# Replacements in a nanobody against a bacterial cytochrome c domain protein

The starting design is a 125-residue nanobody modelled against a bacterial cytochrome c domain-containing protein, with CDR2 on a helical surface and CDR3 reaching neighbouring loops. All structures and effects here are computed from predicted interfaces, not measured.

Target: MRLHALLVITLVAACGEDVIGEDTAASCPPTDPPSFTNFGEAFFTSYCLDCHSQAKRGDDRNGAPVTIDFDTRSLVRENTSRIDKQAAFGPAAQNRLMPPSDHAAQPTDAERIRLGEYIGCEIGR

Starting nanobody: QVQLVESGGGVVQPGRSLRLSCAASGSISSINIMGWYRQAPGKQRELVASINLLLSSINYADSVKGRFTISRDNSKNTMYLQMNSLKPEDTAVYYCYANAALFSGGIRGKDEKYWGQGTQVTVSS

The predicted pose of the binder on its target:
């Protein structure tokens, strides 16, 4: 049959699926560890708070679940497993589910690695 | 309260170069991300390159890595996109983008997103 019909079907299916992320197993580096002050605040401000902020309501959240927010270190610490499994890179996983692919700003691979290290520091790993 | 003005678009032959400029004015101190997006006819707007001003990082779309360079003038307020080795698939309207992250009393306000009016880049013989 026509190549065009087959290509349309496969492309749509590939773009429509979400993947549940995995624990990265990232650990806190012994030298120059990332902290909320030296890394985390800037990362969440840049890539996450557009949707995951206590200041956002309704459609301004772009589908982010209510109560899942990263405005403060305390809020981030309540969500370390989610952040790790959705957005971080580490030895055991490379998670790219968040931010969604249509979000204007996307972290670099290096920033996702650093995010994993930061989560490791927050949870004592 | 931010105005973005693009310039530098045009019609060029494949393999040639163009340099786009984006001058930012107004309340620019809260800008945390600047970048270039493009939209070809019948396609969705896509990231080309961005600068994260908080983390000092640069992100490129895979399709432009090695050919395009985003930069910012040290006197600030102007961002550039150097586009080398242009291909017909680079034909699009190119938009300057800025995100402003606002804080009031330590609490994140609503982000403000600014788009330029766009500049046409056409690559054809």
């Amino acid at each position: 049959m026509r190549l065009h019909a087959l290509l349309v079907i496969t492309l749509v299916a590939a773009c429509g699926e979400d993947v549940i992320g995995e624990d990265t197993a990232a650990s806190c580096p012994p030298t120059d560890p990332p902290s909320f002050t030296n890394f985390g605040e800037a990362f969440f401000t840049s890539y996450c708070l557009d949707c995951h902020s206590q200041a956002k309501r309704g459609d301004d959240r772009n589908g982010a679940p209510v109560t899942i927010d990263f405005d403060t270190r305390s809020l981030v610490r309540e969500n370390t497993s989610r952040i790790d499994k959705q957005a971080a890179f580490g030895p055991a996983a490379q998670n790219r589910l968040m931010p969604p692919s249509d979000h204007a700003a996307q972290p670099t691979d290096a920033e996702r690695i650093r995010l994993g290290e930061y989560i490791g520091c927050e949870i004592g790993r | 309260q931010v105005q973005l003005v693009e310039s530098g678009g045009g019609v060029v032959q494949p393999g040639r170069s163009l340099r786009l400029s984006c001058a930012a004015s107004g309340s620019i101190s809260s800008i945390n991300i600047m970048g270039w997006y493009r939209q070809a006819p019948g396609k969705q707007r896509e990231l080309v390159a961005s600068i994260n001003l908080l983390l000092s990082s640069i992100n490129y779309a895979d399709s432009v890595k090695g050919r395009f360079t985003i930069s910012r003038d040290n006197s600030k307020n102007t961002m550039y996109l150097q586009m080398n080795s242009l291909k017909p698939e680079d034909t699009a309207v190119y938009y300057c983008y800025a995100n402003a992250a606002l804080f009031s009393g330590g609490i994140r306000g609503k982000d403000e997103k600014y788009w330029g009016q766009g500049t046409q880049v056409t690559v054809s013989s």

Numbering is sequential along each chain, without an antibody scheme. CDR2 lies against the target's Phe39, Ala42, Phe43 and Glu111, while CDR3 forms salt bridges to the target's Asp50 and Asp60. The binder's framework Tyr37 hydrogen-bonds to the backbone of target Ala104.

Each variant makes one replacement in the template, meaning the best design so far, and is compared with it.

## CDR2 and CDR1 along the helix

L54A shortens the binder's Leu54, a CDR2 residue resting on the target's helical Ala42 and Thr45. The replacement is predicted to be neutral, and the template stays. Alanine only grazes target Ala42 and Ser46, which suggests that the leucine's contacts contribute little.

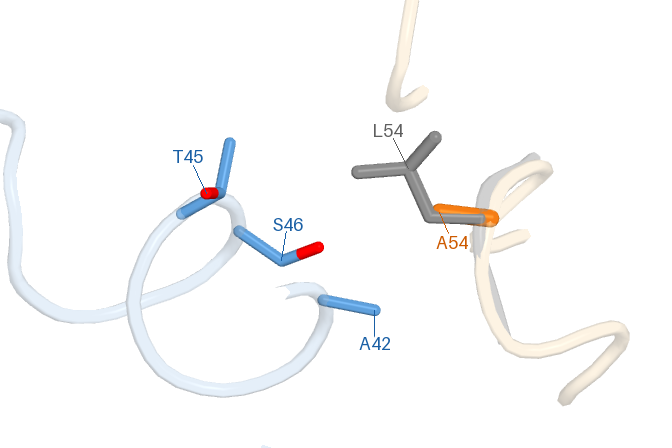
L54A beside target Ala42, Thr45 and Ser46, with the old side chain gray, the new one orange and target residues blue. Dashes in these pictures mark polar contacts in a single prediction; the text counts only contacts that most of the models share.

I33F puts an aromatic ring in CDR1, where the binder's Ile33 touches target Ser46. By the model, this variant is far more likely to bind, and it becomes the template. Phe33 lies against Ala105 in a target loop instead. That small nonpolar residue may be a better partner, or isoleucine's branch next to the backbone may fit awkwardly here.

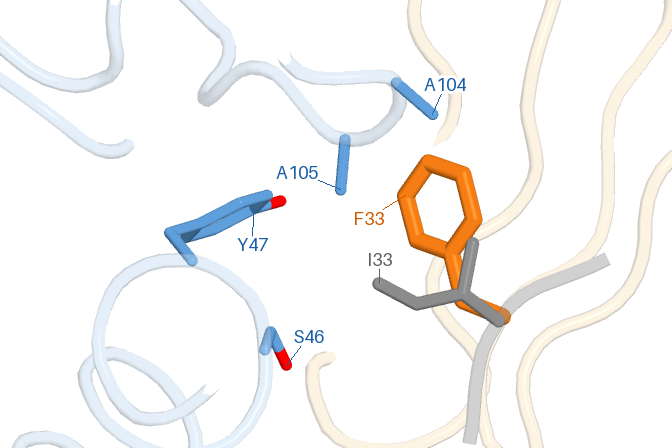
I33F with target Ser46, Tyr47, Ala104 and Ala105.

## CDR3 and the target loops

Y97S removes the ring of the binder's Tyr97, which sits against target Ala104 at the base of CDR3. The predicted effect is strongly deleterious. Ser97 makes no consistent contact with the target. Binder Arg108 also loses its hydrogen bond to the backbone of target Thr45, and binder Lys113 its salt bridge to target Asp50. The ring may therefore support CDR3 as well as cover Ala104.

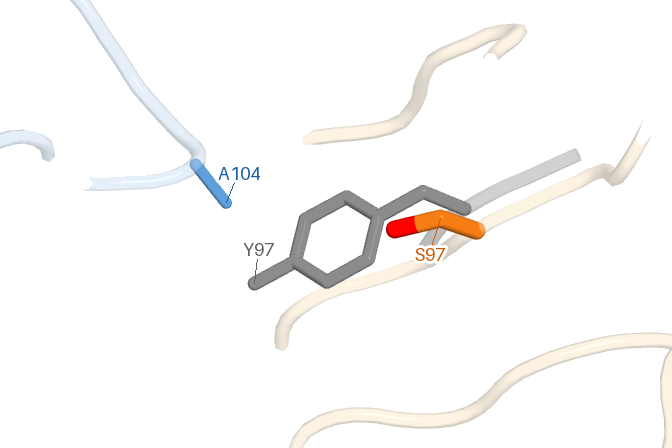
Y97S next to target Ala104.

R108Y replaces the binder's Arg108, which hydrogen-bonds to the backbone of target Thr45 and leans on Leu49. This is predicted to be beneficial, so Tyr108 joins Phe33 in the template. The tyrosine hydrogen-bonds to the backbone of target Leu49 and contacts both Leu49 and Ser53. A rigid ring with a polar tip probably suits this partly nonpolar loop better than a flexible, charged chain.

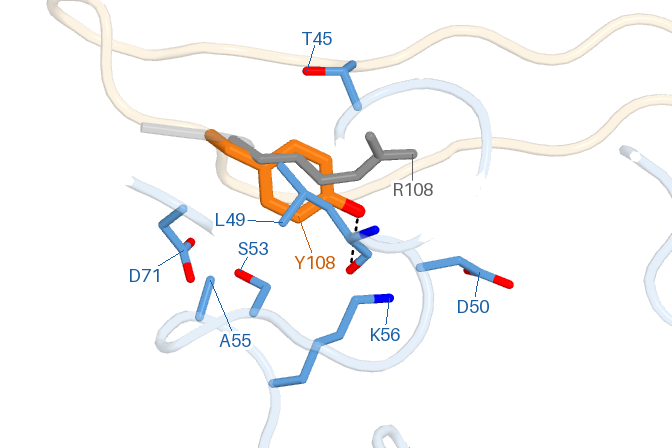
R108Y among target Thr45, Leu49, Asp50, Ser53, Ala55, Lys56 and Asp71.

Y97L gives the binder an aliphatic side chain in place of Tyr97 and its contact with target Ala104. The variant is much less likely to bind, by the model. Like serine, leucine fails to engage the target consistently. Hydrophobicity alone seems insufficient, and the position probably needs tyrosine's reach or flat shape.

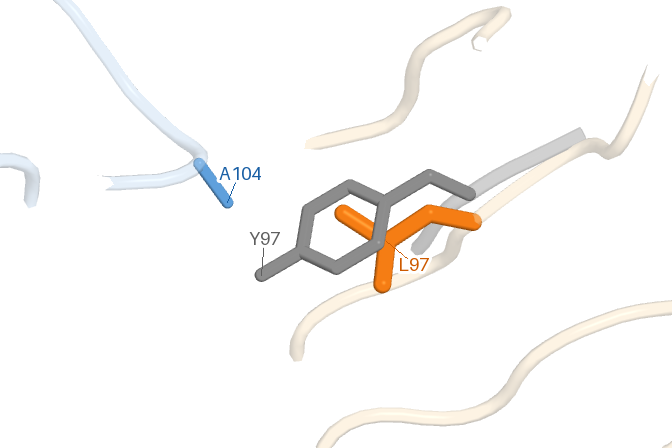
Y97L next to target Ala104.

D111G strips the side chain from the binder's Asp111, whose negative charge sits near that of target Asp50. The model predicts a strongly deleterious effect. Gly111 just brushes target Lys56, while binder Tyr108 gives up its bond to the Leu49 backbone and uses its own backbone to bond to target Ser53. Glycine may loosen CDR3 enough to outweigh any relief from charge repulsion.

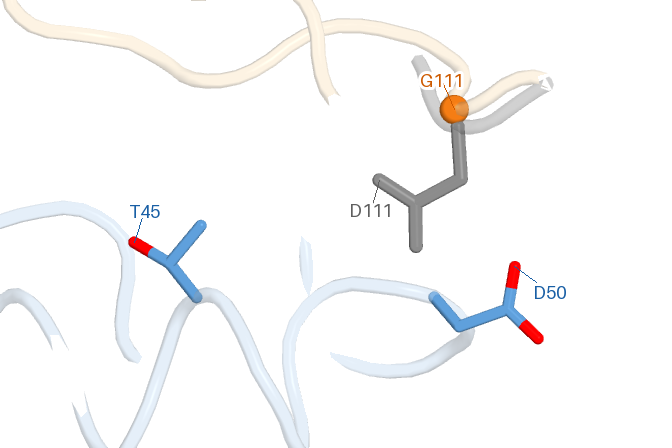
D111G with target Thr45 and Asp50.

## CDR2 around the target's Phe43 and Glu111

L55I moves the branch point of the binder's Leu55, which nestles among target Phe39, Ala42, Phe43 and Glu111. Binding becomes far less likely, by the model. The nanobody can no longer be placed with confidence, so there are no reliable new contacts to read. Since the two residues are isomers, this largely hydrophobic site appears sensitive to shape.

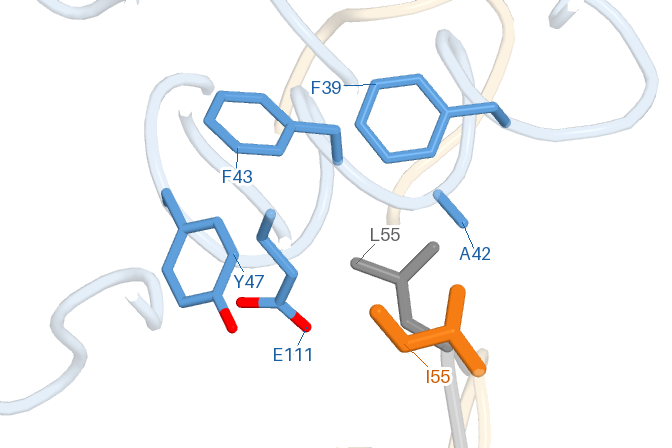
L55I laid onto the template's pose, with target Phe39, Ala42, Phe43, Tyr47 and Glu111.

N59L swaps an amide for a nonpolar group of similar size. The binder's Asn59 hydrogen-bonds to the backbone of target Gln106 and touches Thr108. This replacement is predicted to be highly deleterious. The nanobody adopts a different pose, with Leu59 against target Ser27. Leucine cannot satisfy a polar backbone group, which may make the original arrangement less favorable.

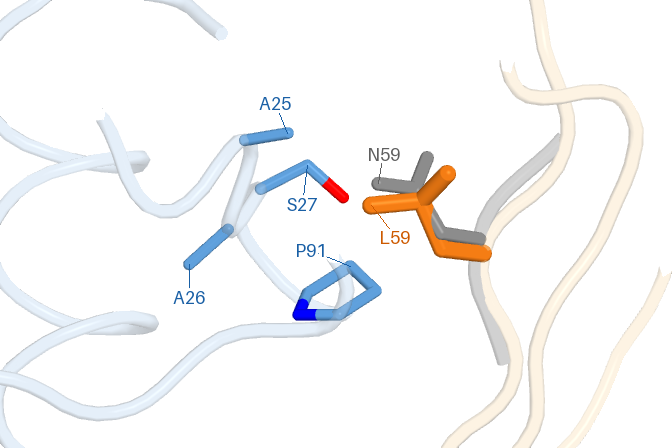
N59L with the old binder laid onto the new pose, near target Ala25, Ala26, Ser27 and Pro91.

L55Y brings a larger, aromatic residue to where binder Leu55 meets target Phe39, Ala42, Phe43 and Glu111. By the model, the variant is much less likely to bind. Its placement is uncertain, as with isoleucine. Together the two results suggest a snug site that fits leucine's outline, even though its aromatic lining might seem to invite another ring.

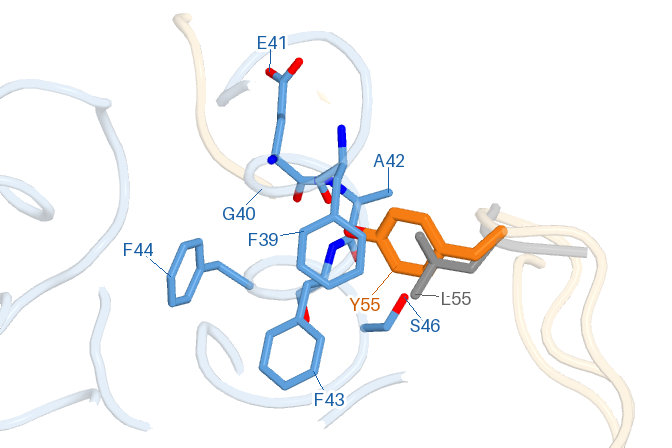
L55Y laid onto the template's pose, with target Phe39, Ala42, Phe43 and neighbouring residues.

N52R lengthens the binder's Asn52, which hydrogen-bonds to the target's helical Ser46 and Tyr47, and adds a positive charge. The prediction is strongly deleterious. No dependable binding arrangement emerges. Arginine is probably too long for a spot where a compact amide reaches both partners.

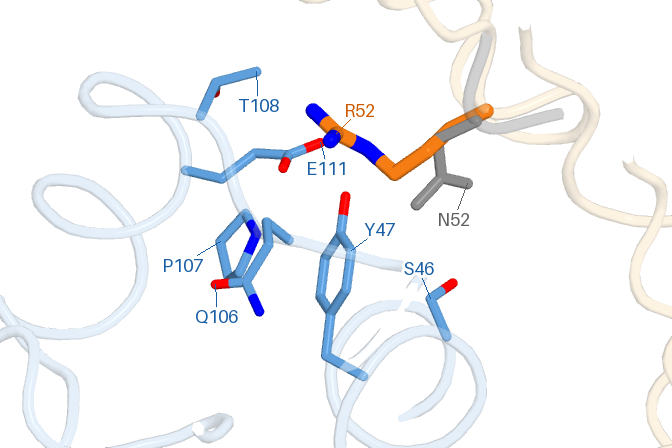
N52R laid onto the template's pose, with target Ser46, Tyr47, Gln106, Pro107, Thr108 and Glu111.

S57K places a positive charge where the binder's Ser57 hydrogen-bonds to target Glu111. This variant is far less likely to bind, by the model, which cannot settle on a trustworthy pose. A salt bridge is plausible on paper, but lysine may overshoot a carboxylate already within serine's reach and crowd the interface.

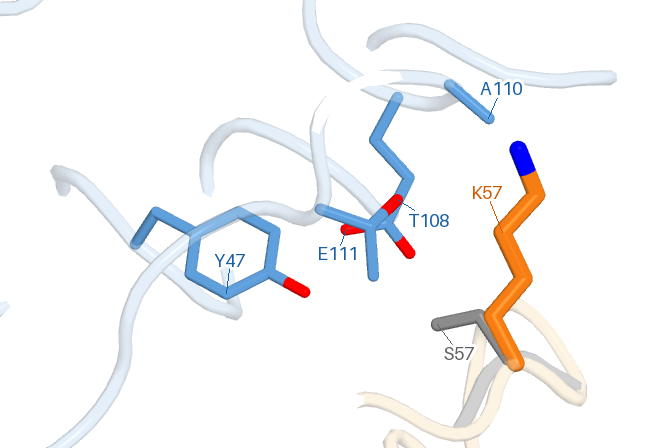
S57K laid onto the template's pose, with target Tyr47, Thr108, Ala110 and Glu111.

## Back to CDR1

M34T changes the binder's Met34, which has no regular contact with the target. The replacement is predicted to be strongly deleterious. Thr34 also stays clear of the target, yet binder Tyr108 loses its bond to the backbone of target Leu49. The contacts do not explain that link. This position usually faces the nanobody's core, so a smaller, polar residue may disturb the support beneath the loops.

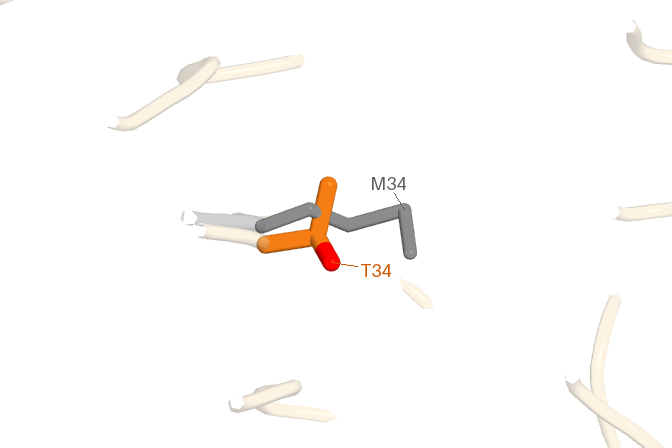
M34T, with no target residue close enough to be drawn.

F33L exchanges the ring of binder Phe33, which rests on target Ala105, for an aliphatic group. The predicted effect is neutral, and phenylalanine is retained. Leu33 only skims Ala105, so neither aromaticity nor close contact there seems essential. Unlike isoleucine, both leucine and phenylalanine are unbranched at the first side-chain carbon, which may be what matters.

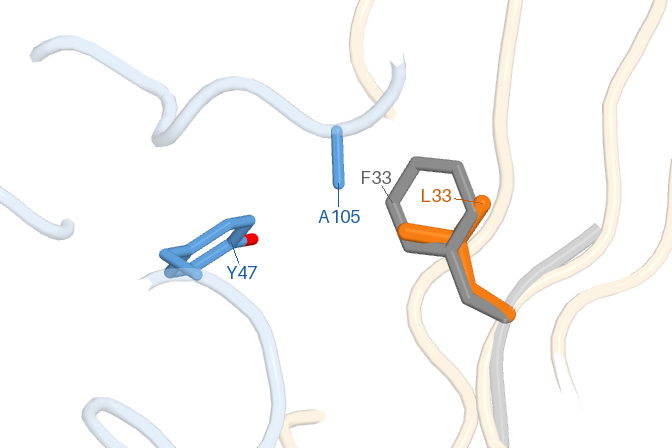
F33L beside target Tyr47 and Ala105.

## CDR3 near the target's Leu49 and Asp50

K113R keeps the positive charge of the binder's Lys113, which forms a salt bridge with target Asp50. The variant is less likely to bind, by the model. Arg113 preserves the bridge but comes near the target's positive Lys56. Binder Leu55 gains a contact with target Tyr47, while binder Tyr108 loses its bond to the Leu49 backbone. Repulsion and that lost bond are plausible costs of the bulkier group.

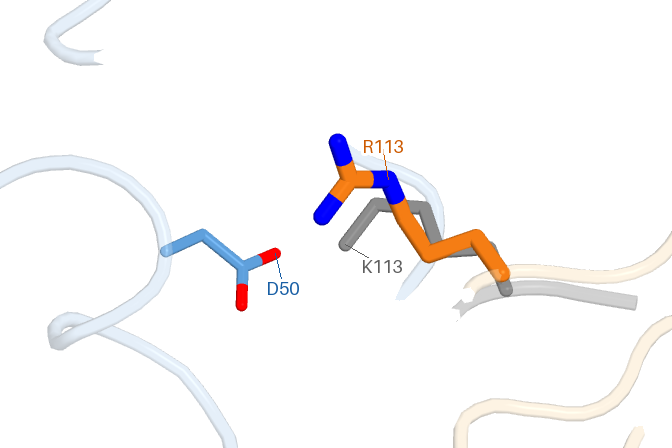
K113R opposite target Asp50.

Y108T shrinks the binder's Tyr108, which bonds to the backbone of target Leu49 and lies against Leu49 and Ser53. A large deleterious effect is predicted. Thr108 loses those interactions and makes only a glancing contact with target Ala55. It still has a hydroxyl, but apparently lacks the reach that lets both tyrosine and arginine find Leu49.

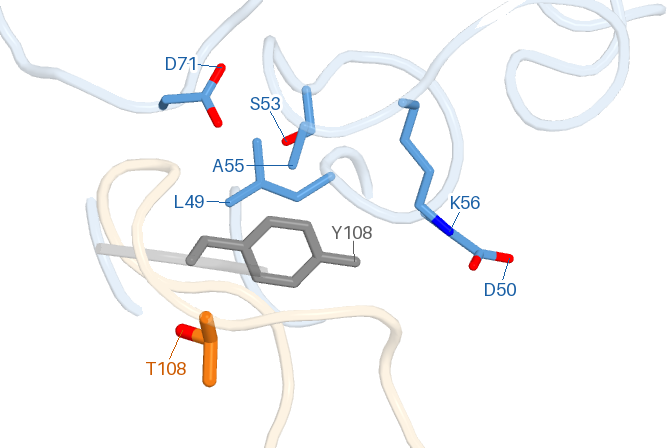
Y108T among target Leu49, Asp50, Ser53, Ala55, Lys56 and Asp71.

## The CDR2 turn

S56G removes the side chain of the binder's Ser56, which lies between Leu55 and Ser57 and has no persistent target contact. The replacement is predicted to be beneficial and is carried forward. Gly56 makes no persistent contact either, so contacts do not account for the gain. Glycine allows backbone angles that are costly for other residues and may ease the turn that presents its neighbours.

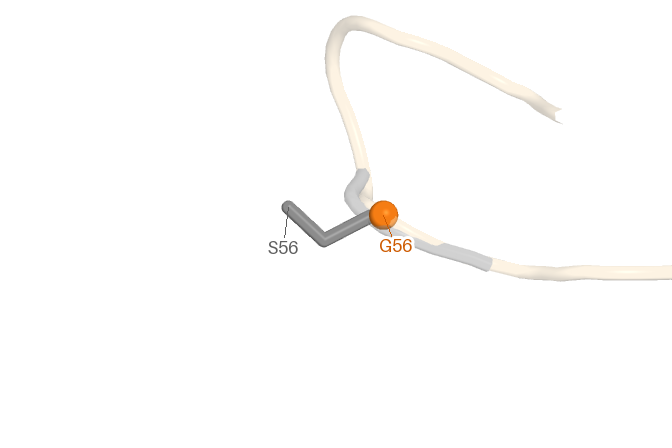
S56G, with no target residue close enough to be drawn.

## The resulting interface

The best design combines I33F, S56G and R108Y. By the model, it is far more likely to bind than the starting nanobody, and its interface is predicted with confidence.

Final nanobody: QVQLVESGGGVVQPGRSLRLSCAASGSISSINFMGWYRQAPGKQRELVASINLLLGSINYADSVKGRFTISRDNSKNTMYLQMNSLKPEDTAVYYCYANAALFSGGIYGKDEKYWGQGTQVTVSS

Here binder Tyr108 also touches target Lys56, and binder Phe103 rests on target Thr45. Binder Asn59 still contacts target Thr108, though its bond to Gln106 is absent, as is the starting salt bridge to target Asp60.

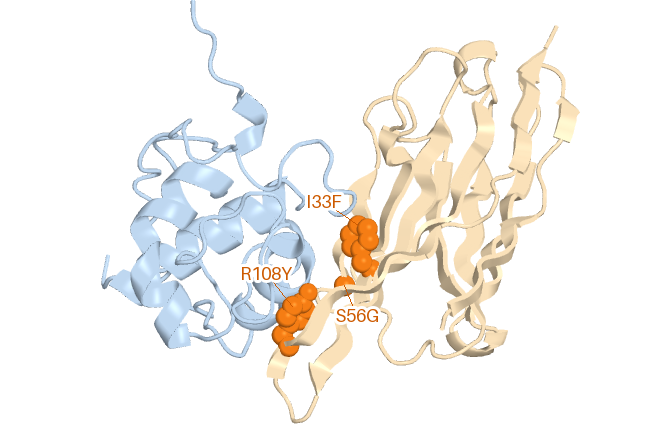
The final complex, with the target pale blue, the binder pale orange and side chains that differ from the start as orange spheres.

## What this target wants from a binder

Against the target's helical surface, the predictions favor a closely fitted CDR2: leucine at binder position 55 for the Phe39 and Phe43 patch, with compact polar residues at 52, 57 and 59. Glycine is preferred at 56, while 54 tolerates alanine.

Along the target's loops, they favor tyrosine at binder position 97 for Ala104, tyrosine at 108 for Leu49, and lysine at 113 for Asp50. Position 33 does well with phenylalanine or leucine. Binder Tyr37 retains its backbone bond to Ala104 but is untested.

The predictions argue against long cationic side chains at 52 or 57, reshaping Leu55, putting leucine at 59, or shrinking either CDR3 tyrosine. They also favor keeping binder Met34 over threonine and Asp111 over glycine, since both may help hold the contacting loops in place.